# Fitting a two-helix minibinder to a dihydrofolate reductase

The target is a dihydrofolate reductase from Bacillota, a member of the enzyme family that reduces dihydrofolate to tetrahydrofolate. Its sequence is: MQEEIKMKKVVLYIAQSLDGYIADKEGSINWFGGQGTAMIDDRTYFKFIKKIDTVIMGRHTYNQIVNESSPDSWAYQGMTSYVLTRKPRPDTDEIKFIQTDAAHLVNDLVEKGGKDIWVVGGATIVDELIKADLIDIYCIATMPIILGAGKRLFESETSEIPLRLVKSKTHDGIITSVYKRREEDDAD

The binder is a minibinder of 65 residues. The starting design is: MELKKELEKYLKKYNRLKSAMDKIKEKSDKGELDDDDYGQFFIWYMQFPYTKKEIEELIEKIEKQ

Co-folded model of the target and the binder:
């Protein structure tokens, strides 16, 4: 049996409007969701999370999780979580508090093998990693709405990055597309 | 029974997710979401139907005993 050794892939999984915004300018969530004509897809997250053993997030995102959705137990049990913060805290078994920037952390982590890294957020960390061309897999949920203004997923300073569509799926007017970085040896 | 313990775990997760999403919707009604709220809401949006489906499957298993 041949053994495959692969580096971790850095995965972004994020929602946007049809015209490329991840946040509107009204401070509203009213644009989230499908067109209301089909049942909600209940297996996509389950399949996605099985591929992940590492998560990266900012301090604001960490605080939202512990204060709101997961006050009793960590939301990403079974994974290693990295929280980027300027003031370190004591690590736990599964949560590491790191003072480096996201790009340096990702470069260190990808060499370790295993499953993949999910960049959970916030928006600043996502923007840093996109601009550094450090995202390997773009998993984009496109909502069936044009916002016209707001926070762009891809800022104007982003370099051109060739991609290859791996798969797409529609559910209730939401198109979920999975792209990987295009590499010359992908055709083997 | 193990099924009842597992159901209780998922009901707690469901209630926490619903409460967290309701708080985001409350902030949304006031126009007060920040850029990071959207990403976190999307994660909870993805988790919610999966959690609900697990609850429904567990109830069905308990009722078939």
């Amino acid at each position: 049996m041949q053994e495959e050794i692969k580096m971790k892939k850095v995965v972004l999984y994020i929602a946007q409007s049809l015209d490329g915004y991840i946040a509107d300018k009204e401070g509203s969530i009213n644009w989230f969701g499908g067109q209301g004509t089909a049942m909600i897809d209940d297996r996509t997250y389950f399949k996605f999370i099985k591929k992940i053993d590492t998560v990266i997030m900012g301090r604001h995102t960490y605080n939202q999780i512990v204060n709101e959705s997961s006050p009793d137990s960590w939301a990403y049990q079974g994974m290693t979580s990295y929280v980027l913060t300027r003031k370190p805290r004591p690590d736990t078994d599964e949560i590491k508090f790191i003072q480096t920037d996201a790009a340096h952390l990702v470069n260190d982590l990808v060499e370790k093998g295993g499953k993949d890294i999910w960049v959970v957020g916030g928006a600043t960390i996502v923007d840093e990693l996109i601009k550094a061309d450090l995202i390997d897999i773009y998993c984009i949920a496109t909502m069936p709405i044009i916002l016209g203004a707001g926070k762009r997923l891809f800022e104007s300073e982003t370099s051109e990055i060739p991609l290859r569509l791996v798969k797409s799926k529609t559910h209730d007017g939401i198109i979920t597309s999975v792209y990987k970085r295009r590499e010359e040896d992908d055709a083997d | 029974m193990e099924l009842k313990k597992e159901l209780e775990k998922y009901l707690k997760k469901y209630n926490r997710l619903k409460s967290a999403m309701d708080k985001i919707k409350e902030k949304s009604d006031k126009g007060e979401l920040d850029d990071d709220d959207y990403g976190q809401f999307f994660i909870w949006y993805m988790q919610f139907p999966y959690t609900k489906k697990e609850i429904e499957e567990l109830i069905e298993k308990i009722e078939k005993q």

Structures and binding outcomes alike are computed here, not measured.

In the starting model, two binder helices lie against the target. Helix 1 runs along target helix residues E68 and S69 and the loop after them: R16 forms a salt bridge with D72, and K23 forms one with E68. Binder loop residues E32 and L33 hydrogen-bond through their backbones to target G27. Helix 2 covers the center, where F42 sits among target Y13, I14, A15, F32, A141 and M143. Further along, Y50 meets target F46 and K53 pairs with D42.

Each mutant is compared with the parent sequence, the best design so far. A better predicted binder becomes the new parent; otherwise the parent stays.

## 1. K23Y, L33N, F42M

K23 pairs with target E68, L33 packs on target G27, S28 and I29, and F42 fills the central hydrophobic patch. The mutations make K23 aromatic, L33 polar and F42 a flexible methionine.

This mutant is a much poorer predicted binder, and the model finds no reliable placement for it. One likely factor is L33N, which puts a polar side chain where a greasy one packed.

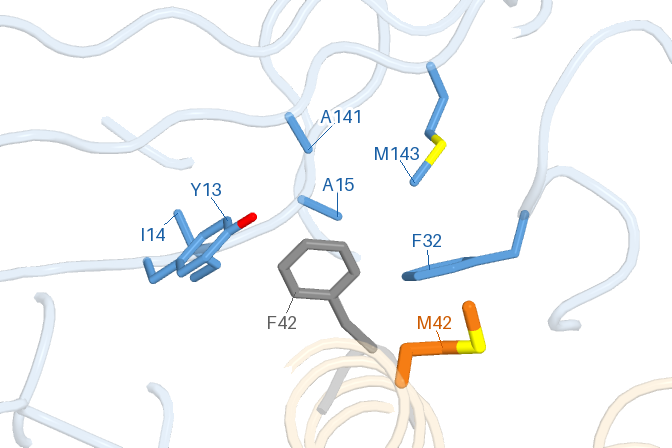
Binder F42M, old side chain gray and new one orange, laid onto the parent's pose among target residues Y13, I14, A15, F32, A141 and M143 in blue. Dashes in these pictures mark polar contacts in a single prediction; the text goes by what most predictions agree on, which may be fewer bonds.

## 2. L33F, D36Y, F42W

L33 and F42 change again, this time to larger aromatics. D36, whose side chain hydrogen-bonds to the backbone of target A123, becomes tyrosine.

The combination is predicted to be very harmful, again without a trustworthy pose. All three new side chains are bulkier than the old ones, so crowding is a reasonable suspicion.

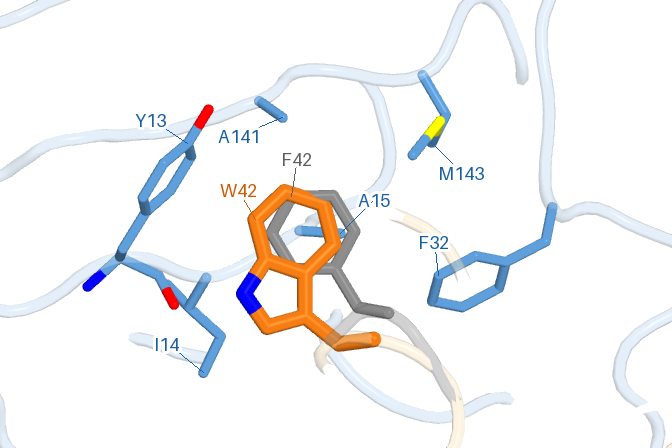
Binder F42W laid onto the parent's pose, with target residues Y13, I14, A15, F32, A141 and M143.

## 3. Y38T, Y45S, Q47E

Y38 packs on target A23, S28, I29, W31 and F32 and hydrogen-bonds to D24 and the backbone of S28. Y45 packs on target G33, while Q47 hydrogen-bonds to target Y45.

Together these mutations are predicted to be harmless, so the parent sequence stays. T38 keeps A23, W31 and F32 but loses both hydrogen bonds; S45 makes only slight contact; E47 holds on to target Y45. K53 also loses its salt bridge with D42. The contacts alone don't explain why so much loss costs so little.

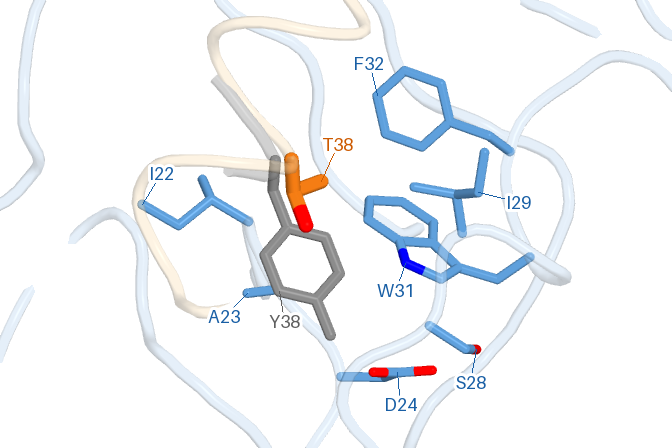
Binder Y38T near target residues I22, A23, D24, S28, I29, W31 and F32.

## 4. K12F, E32D, D34E, Y50H

K12 and D34 have no steady target contact. E32 bonds to target G27 through its backbone, and Y50 packs on target F46.

The result is a much poorer predicted binder with no dependable pose. Histidine is smaller and more polar than tyrosine, which may suit F46 less well, but four mutations arrive together and none can be singled out.

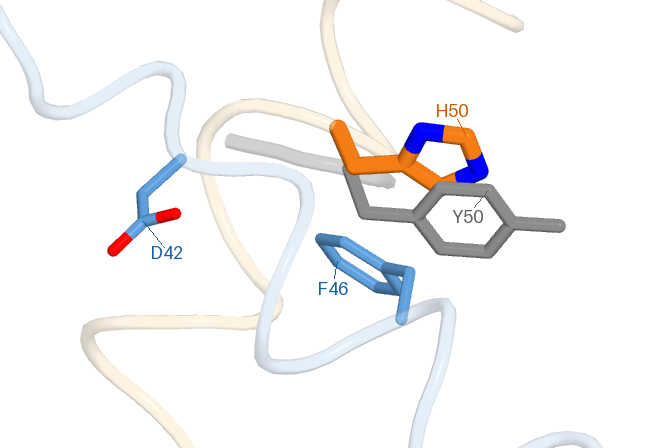
Binder Y50H beside target residues D42 and F46.

## 5. K12I, D36Q, I43L, K53M

D36 hydrogen-bonds to the backbone of target A123, I43 packs on target W118 and V120, and K53 pairs with D42. K12 still touches nothing steadily.

This mutant is predicted to be severely harmful, and its placement can't be trusted. Glutamine is polar but lacks aspartate's charge, so it may not replace D36; the set doesn't isolate that effect.

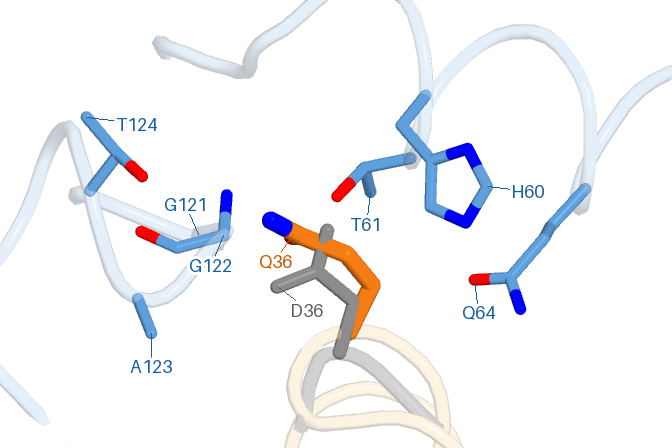
Binder D36Q near target residues H60, T61, Q64, G121, G122, A123 and T124.

## 6. K9L, K13R, R16N

K9 and K13 make no steady contact. R16 packs on target S69 and P71 and forms a salt bridge with D72.

This is a better predicted binder, so K9L, K13R and R16N are all carried forward. R13 now hydrogen-bonds to target S73. N16 keeps S69 and P71 and trades the salt bridge for a hydrogen bond to D72, while L9 still touches nothing. The new polar contact from R13 probably helps on this polar loop, though the mutations weren't separated.

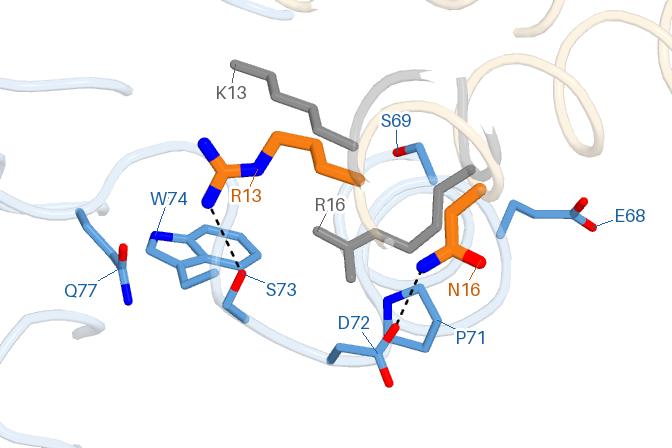
Binder R16N and K13R with target residues E68, S69, P71, D72, S73, W74 and Q77.

## 7. L17P, L33R, D37F, F42K

L17 grazes target S69, L33 packs on target G27, S28 and I29, D37 hydrogen-bonds to Q64, and F42 occupies the central patch.

The mutant is a far poorer predicted binder, with no settled pose. Lysine's charge is an unlikely match for the hydrophobic surroundings of F42, although the other three mutations may also contribute.

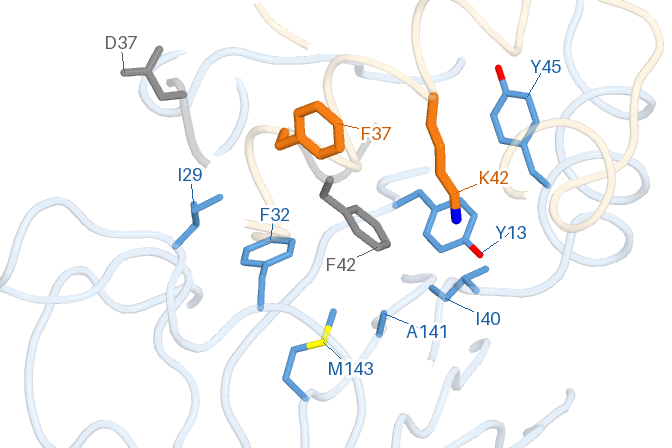
Binder F42K and D37F laid onto the parent's pose, with target residues Y13, I29, F32, I40, Y45, A141 and M143.

## 8. N16L, E32H, D36K, Y38F

N16 hydrogen-bonds to target D72, and E32's backbone to G27. D36 packs on target H60 and G122 and bonds to the backbone of A123. Y38 retains its packing and its bonds to D24 and S28.

The prediction is strongly harmful, and the pose is lost. D36K reverses the charge at a position that uses its acid, a plausible part of the problem.

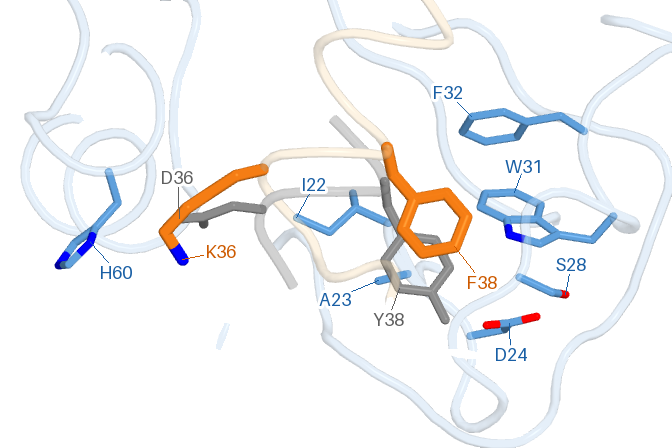
Binder Y38F and D36K near target residues I22, A23, D24, S28, W31, F32 and H60.

## 9. R13E, Y38Q, I43P

R13 hydrogen-bonds to target S73, Y38 packs around target S28 and I29, and I43 rests on W118 and V120.

Here too the mutant is a much poorer predicted binder without a credible pose. I43P is a likely contributor, since proline tends to disrupt the middle of a helix.

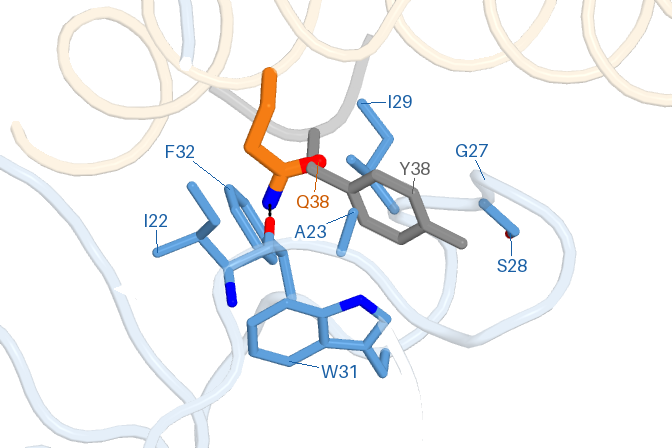
Binder Y38Q near target residues I22, A23, G27, S28, I29, W31 and F32.

## 10. K12S, S28H, D37P, F42A

K12 now packs on target D72. Binder S28 meets target S28 and hydrogen-bonds to the backbone of I29, D37 bonds to Q64, and F42 holds the center.

The set is predicted to be highly harmful, and no firm placement emerges. Alanine is much smaller than phenylalanine and probably leaves the central patch poorly filled.

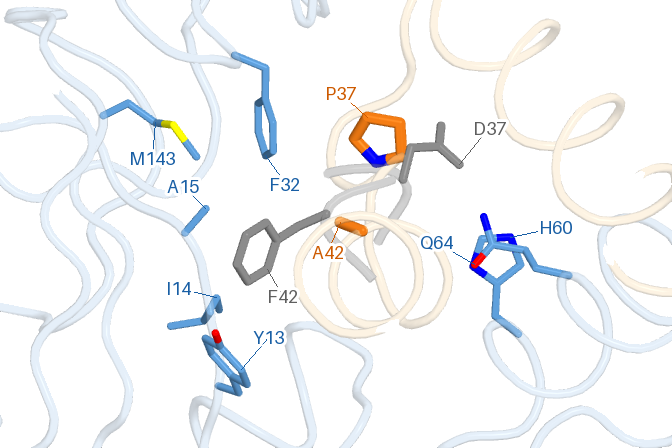
Binder F42A and D37P laid onto the parent's pose, with target residues Y13, I14, A15, F32, H60, Q64 and M143.

## 11. D36T, F42M, M46I, K53E

D36 and F42 keep their roles from the parent, M46 packs on target Y13 and Y45, and K53 packs on target D42.

Predicted binding falls sharply. The binder shifts: T36, M42 and E53 have no steady contact, while I46 still reaches Y13 and Y45. R13 and N16 also lose contacts on the far loop. E53 would place a negative charge near D42, which may add repulsion.

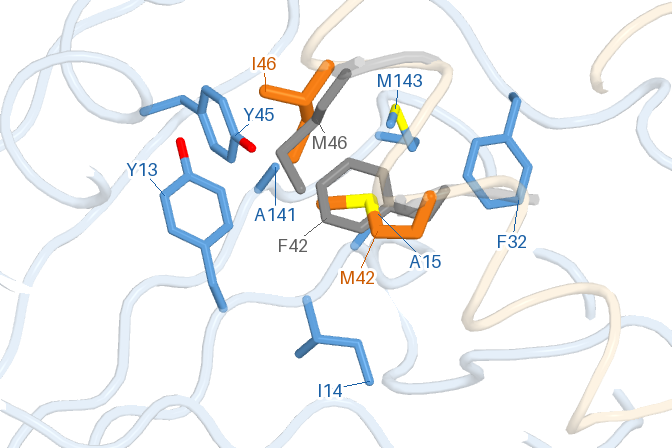
Binder F42M and M46I with target residues Y13, I14, A15, F32, Y45, A141 and M143.

## 12. K12Y, K27Y, G31N, D34S

K12 packs on target D72. The others touch little: K27 brushes G27, G31 brushes E26 and G27, and D34 grazes H60.

Even so, this is a far poorer predicted binder, with no reliable pose. Such light contacts don't explain so large a drop.

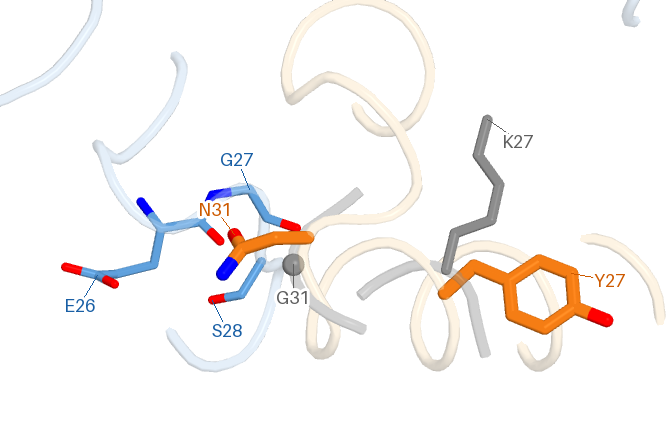
Binder G31N and K27Y laid onto the parent's pose, with target residues E26, G27 and S28.

## 13. L17Y, F41Y, Y45F, K53R

L17 grazes target S69, F41 packs on I29 and F32, Y45 packs on M39 and I40, and K53 lies on D42.

The mutant is a poorer predicted binder. Y17 gains packing on S69, Y41 keeps its neighbors, and R53 adds a salt bridge with D42 and packs on F46. F45 keeps only I40, and I24 loses I29. These mixed changes give no clear reason for the decline.

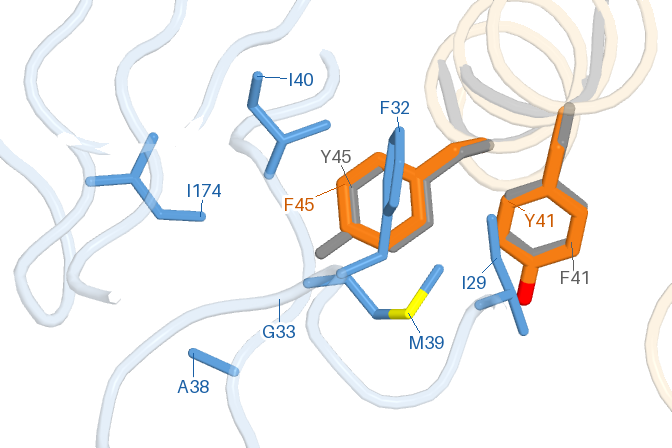
Binder Y45F and F41Y with target residues I29, F32, G33, A38, M39, I40 and I174.

## 14. E32K, Y38N, M46L

E32 bonds to target G27 through its backbone, Y38 spans target A23 to W31, and M46 packs on Y13 and Y45.

This set is predicted to be harmful, though not drastically. K32 keeps the backbone bond and L46 its packing, but N38 retains only A23 and a hydrogen bond to W31. The lost packing may contribute, yet Y38T was harmless in its own set, so the cause stays open.

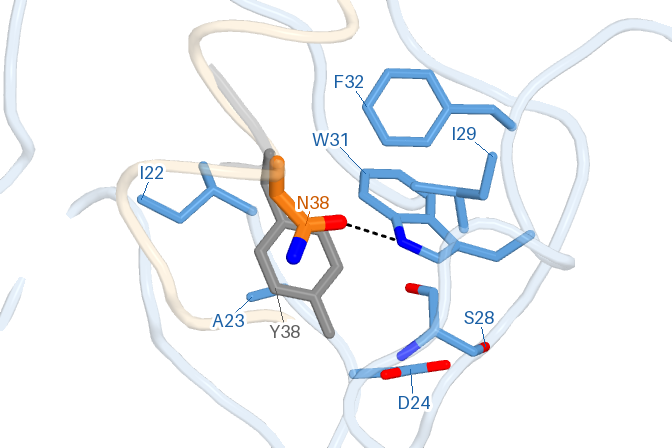
Binder Y38N near target residues I22, A23, D24, S28, I29, W31 and F32.

## 15. A20K, K23R, D36F, F42W

A20 packs on target E68 and S69, and K23 pairs with E68. D36 and F42 play their usual parts.

The mutant is a much poorer predicted binder, although W42 hydrogen-bonds to target Y13 and touches many neighbors, and F36 packs on T61, Q64, I65 and V120. The binder shifts, K20 and R23 barely reach the target, and R13 and N16 lose contacts. Two larger aromatics may force that shift.

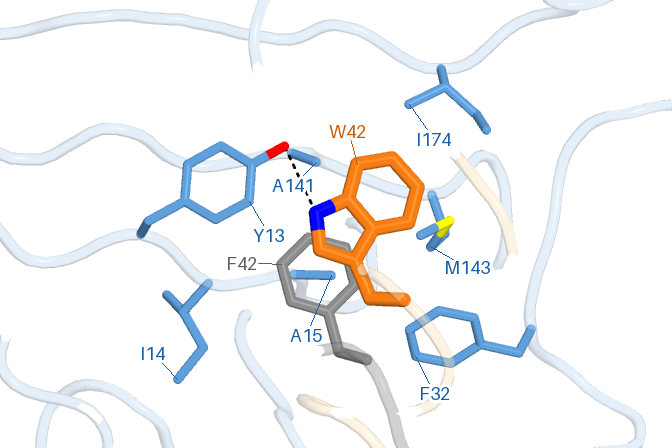
Binder F42W with target residues Y13, I14, A15, F32, A141, M143 and I174.

## 16. D35A, Y38S, M46Q, K53Y

D35 packs on target K151, Y38 spans A23 to W31, M46 packs on Y13 and Y45, and K53 packs on D42.

This is a better predicted binder, and all four mutations join the parent sequence. A35 touches I22 and K151, S38 makes only light contact, Q46 adds a hydrogen bond to Y13, and Y53 packs on F46. R13 also bonds to the backbone of W74. The aromatic pairing of Y53 with F46 is one plausible gain, but the four aren't separated.

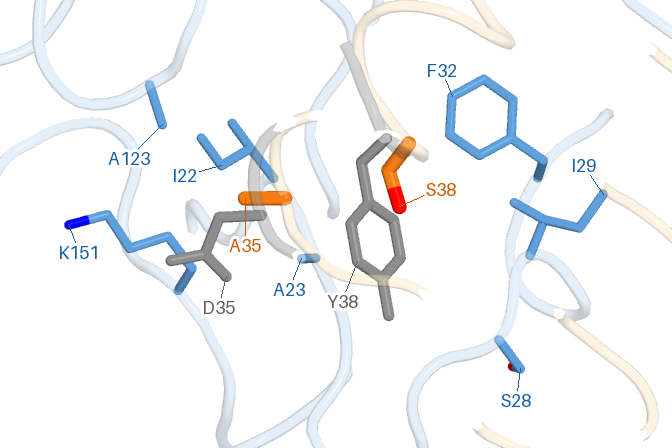
Binder Y38S and D35A with target residues I22, A23, S28, I29, F32, A123 and K151.

## The final design

The best design overall is this last mutant, which carries K9L, K13R, R16N, D35A, Y38S, M46Q and K53Y: MELKKELELYLKRYNNLKSAMDKIKEKSDKGELDADDSGQFFIWYQQFPYTKYEIEELIEKIEKQ

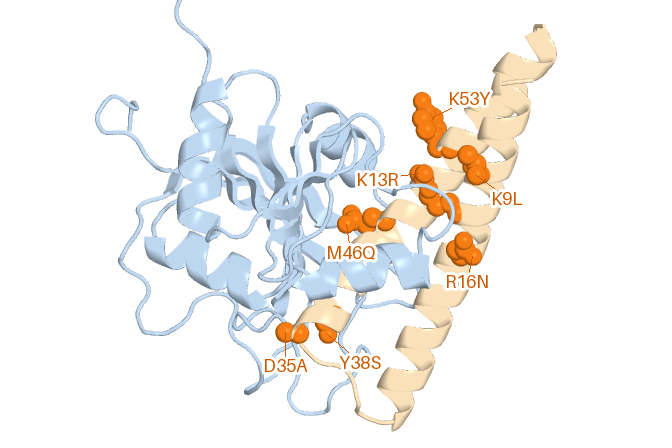
The whole final complex, target pale blue and binder pale orange, with side chains that differ from the start as orange spheres.

## What this target wants from a binder

The predictions favor phenylalanine at 42, facing target Y13, I14, A15, F32 and A141. Methionine, tryptophan, lysine and alanine all appear in much poorer mutants, though always with other mutations. Similar evidence, with the same doubt, favors keeping L33 against G27, S28 and I29, aspartate at 36 for the A123 backbone, and isoleucine at 43 on W118.

Along helix 1, polar side chains suit the target's loop: R13 reaches S73, N16 reaches D72, and K23 pairs with E68. Position 38 doesn't need its tyrosine, since serine sits in the best design and threonine was harmless, but asparagine, glutamine and phenylalanine came in poorer sets. At 46, glutamine can bond to Y13; at 53, tyrosine can pack on F46.

What the predictions advise against is charge or a poor size match in the central patch, proline within the helices, and trusting new contacts alone: W42 gained several in a much poorer predicted binder.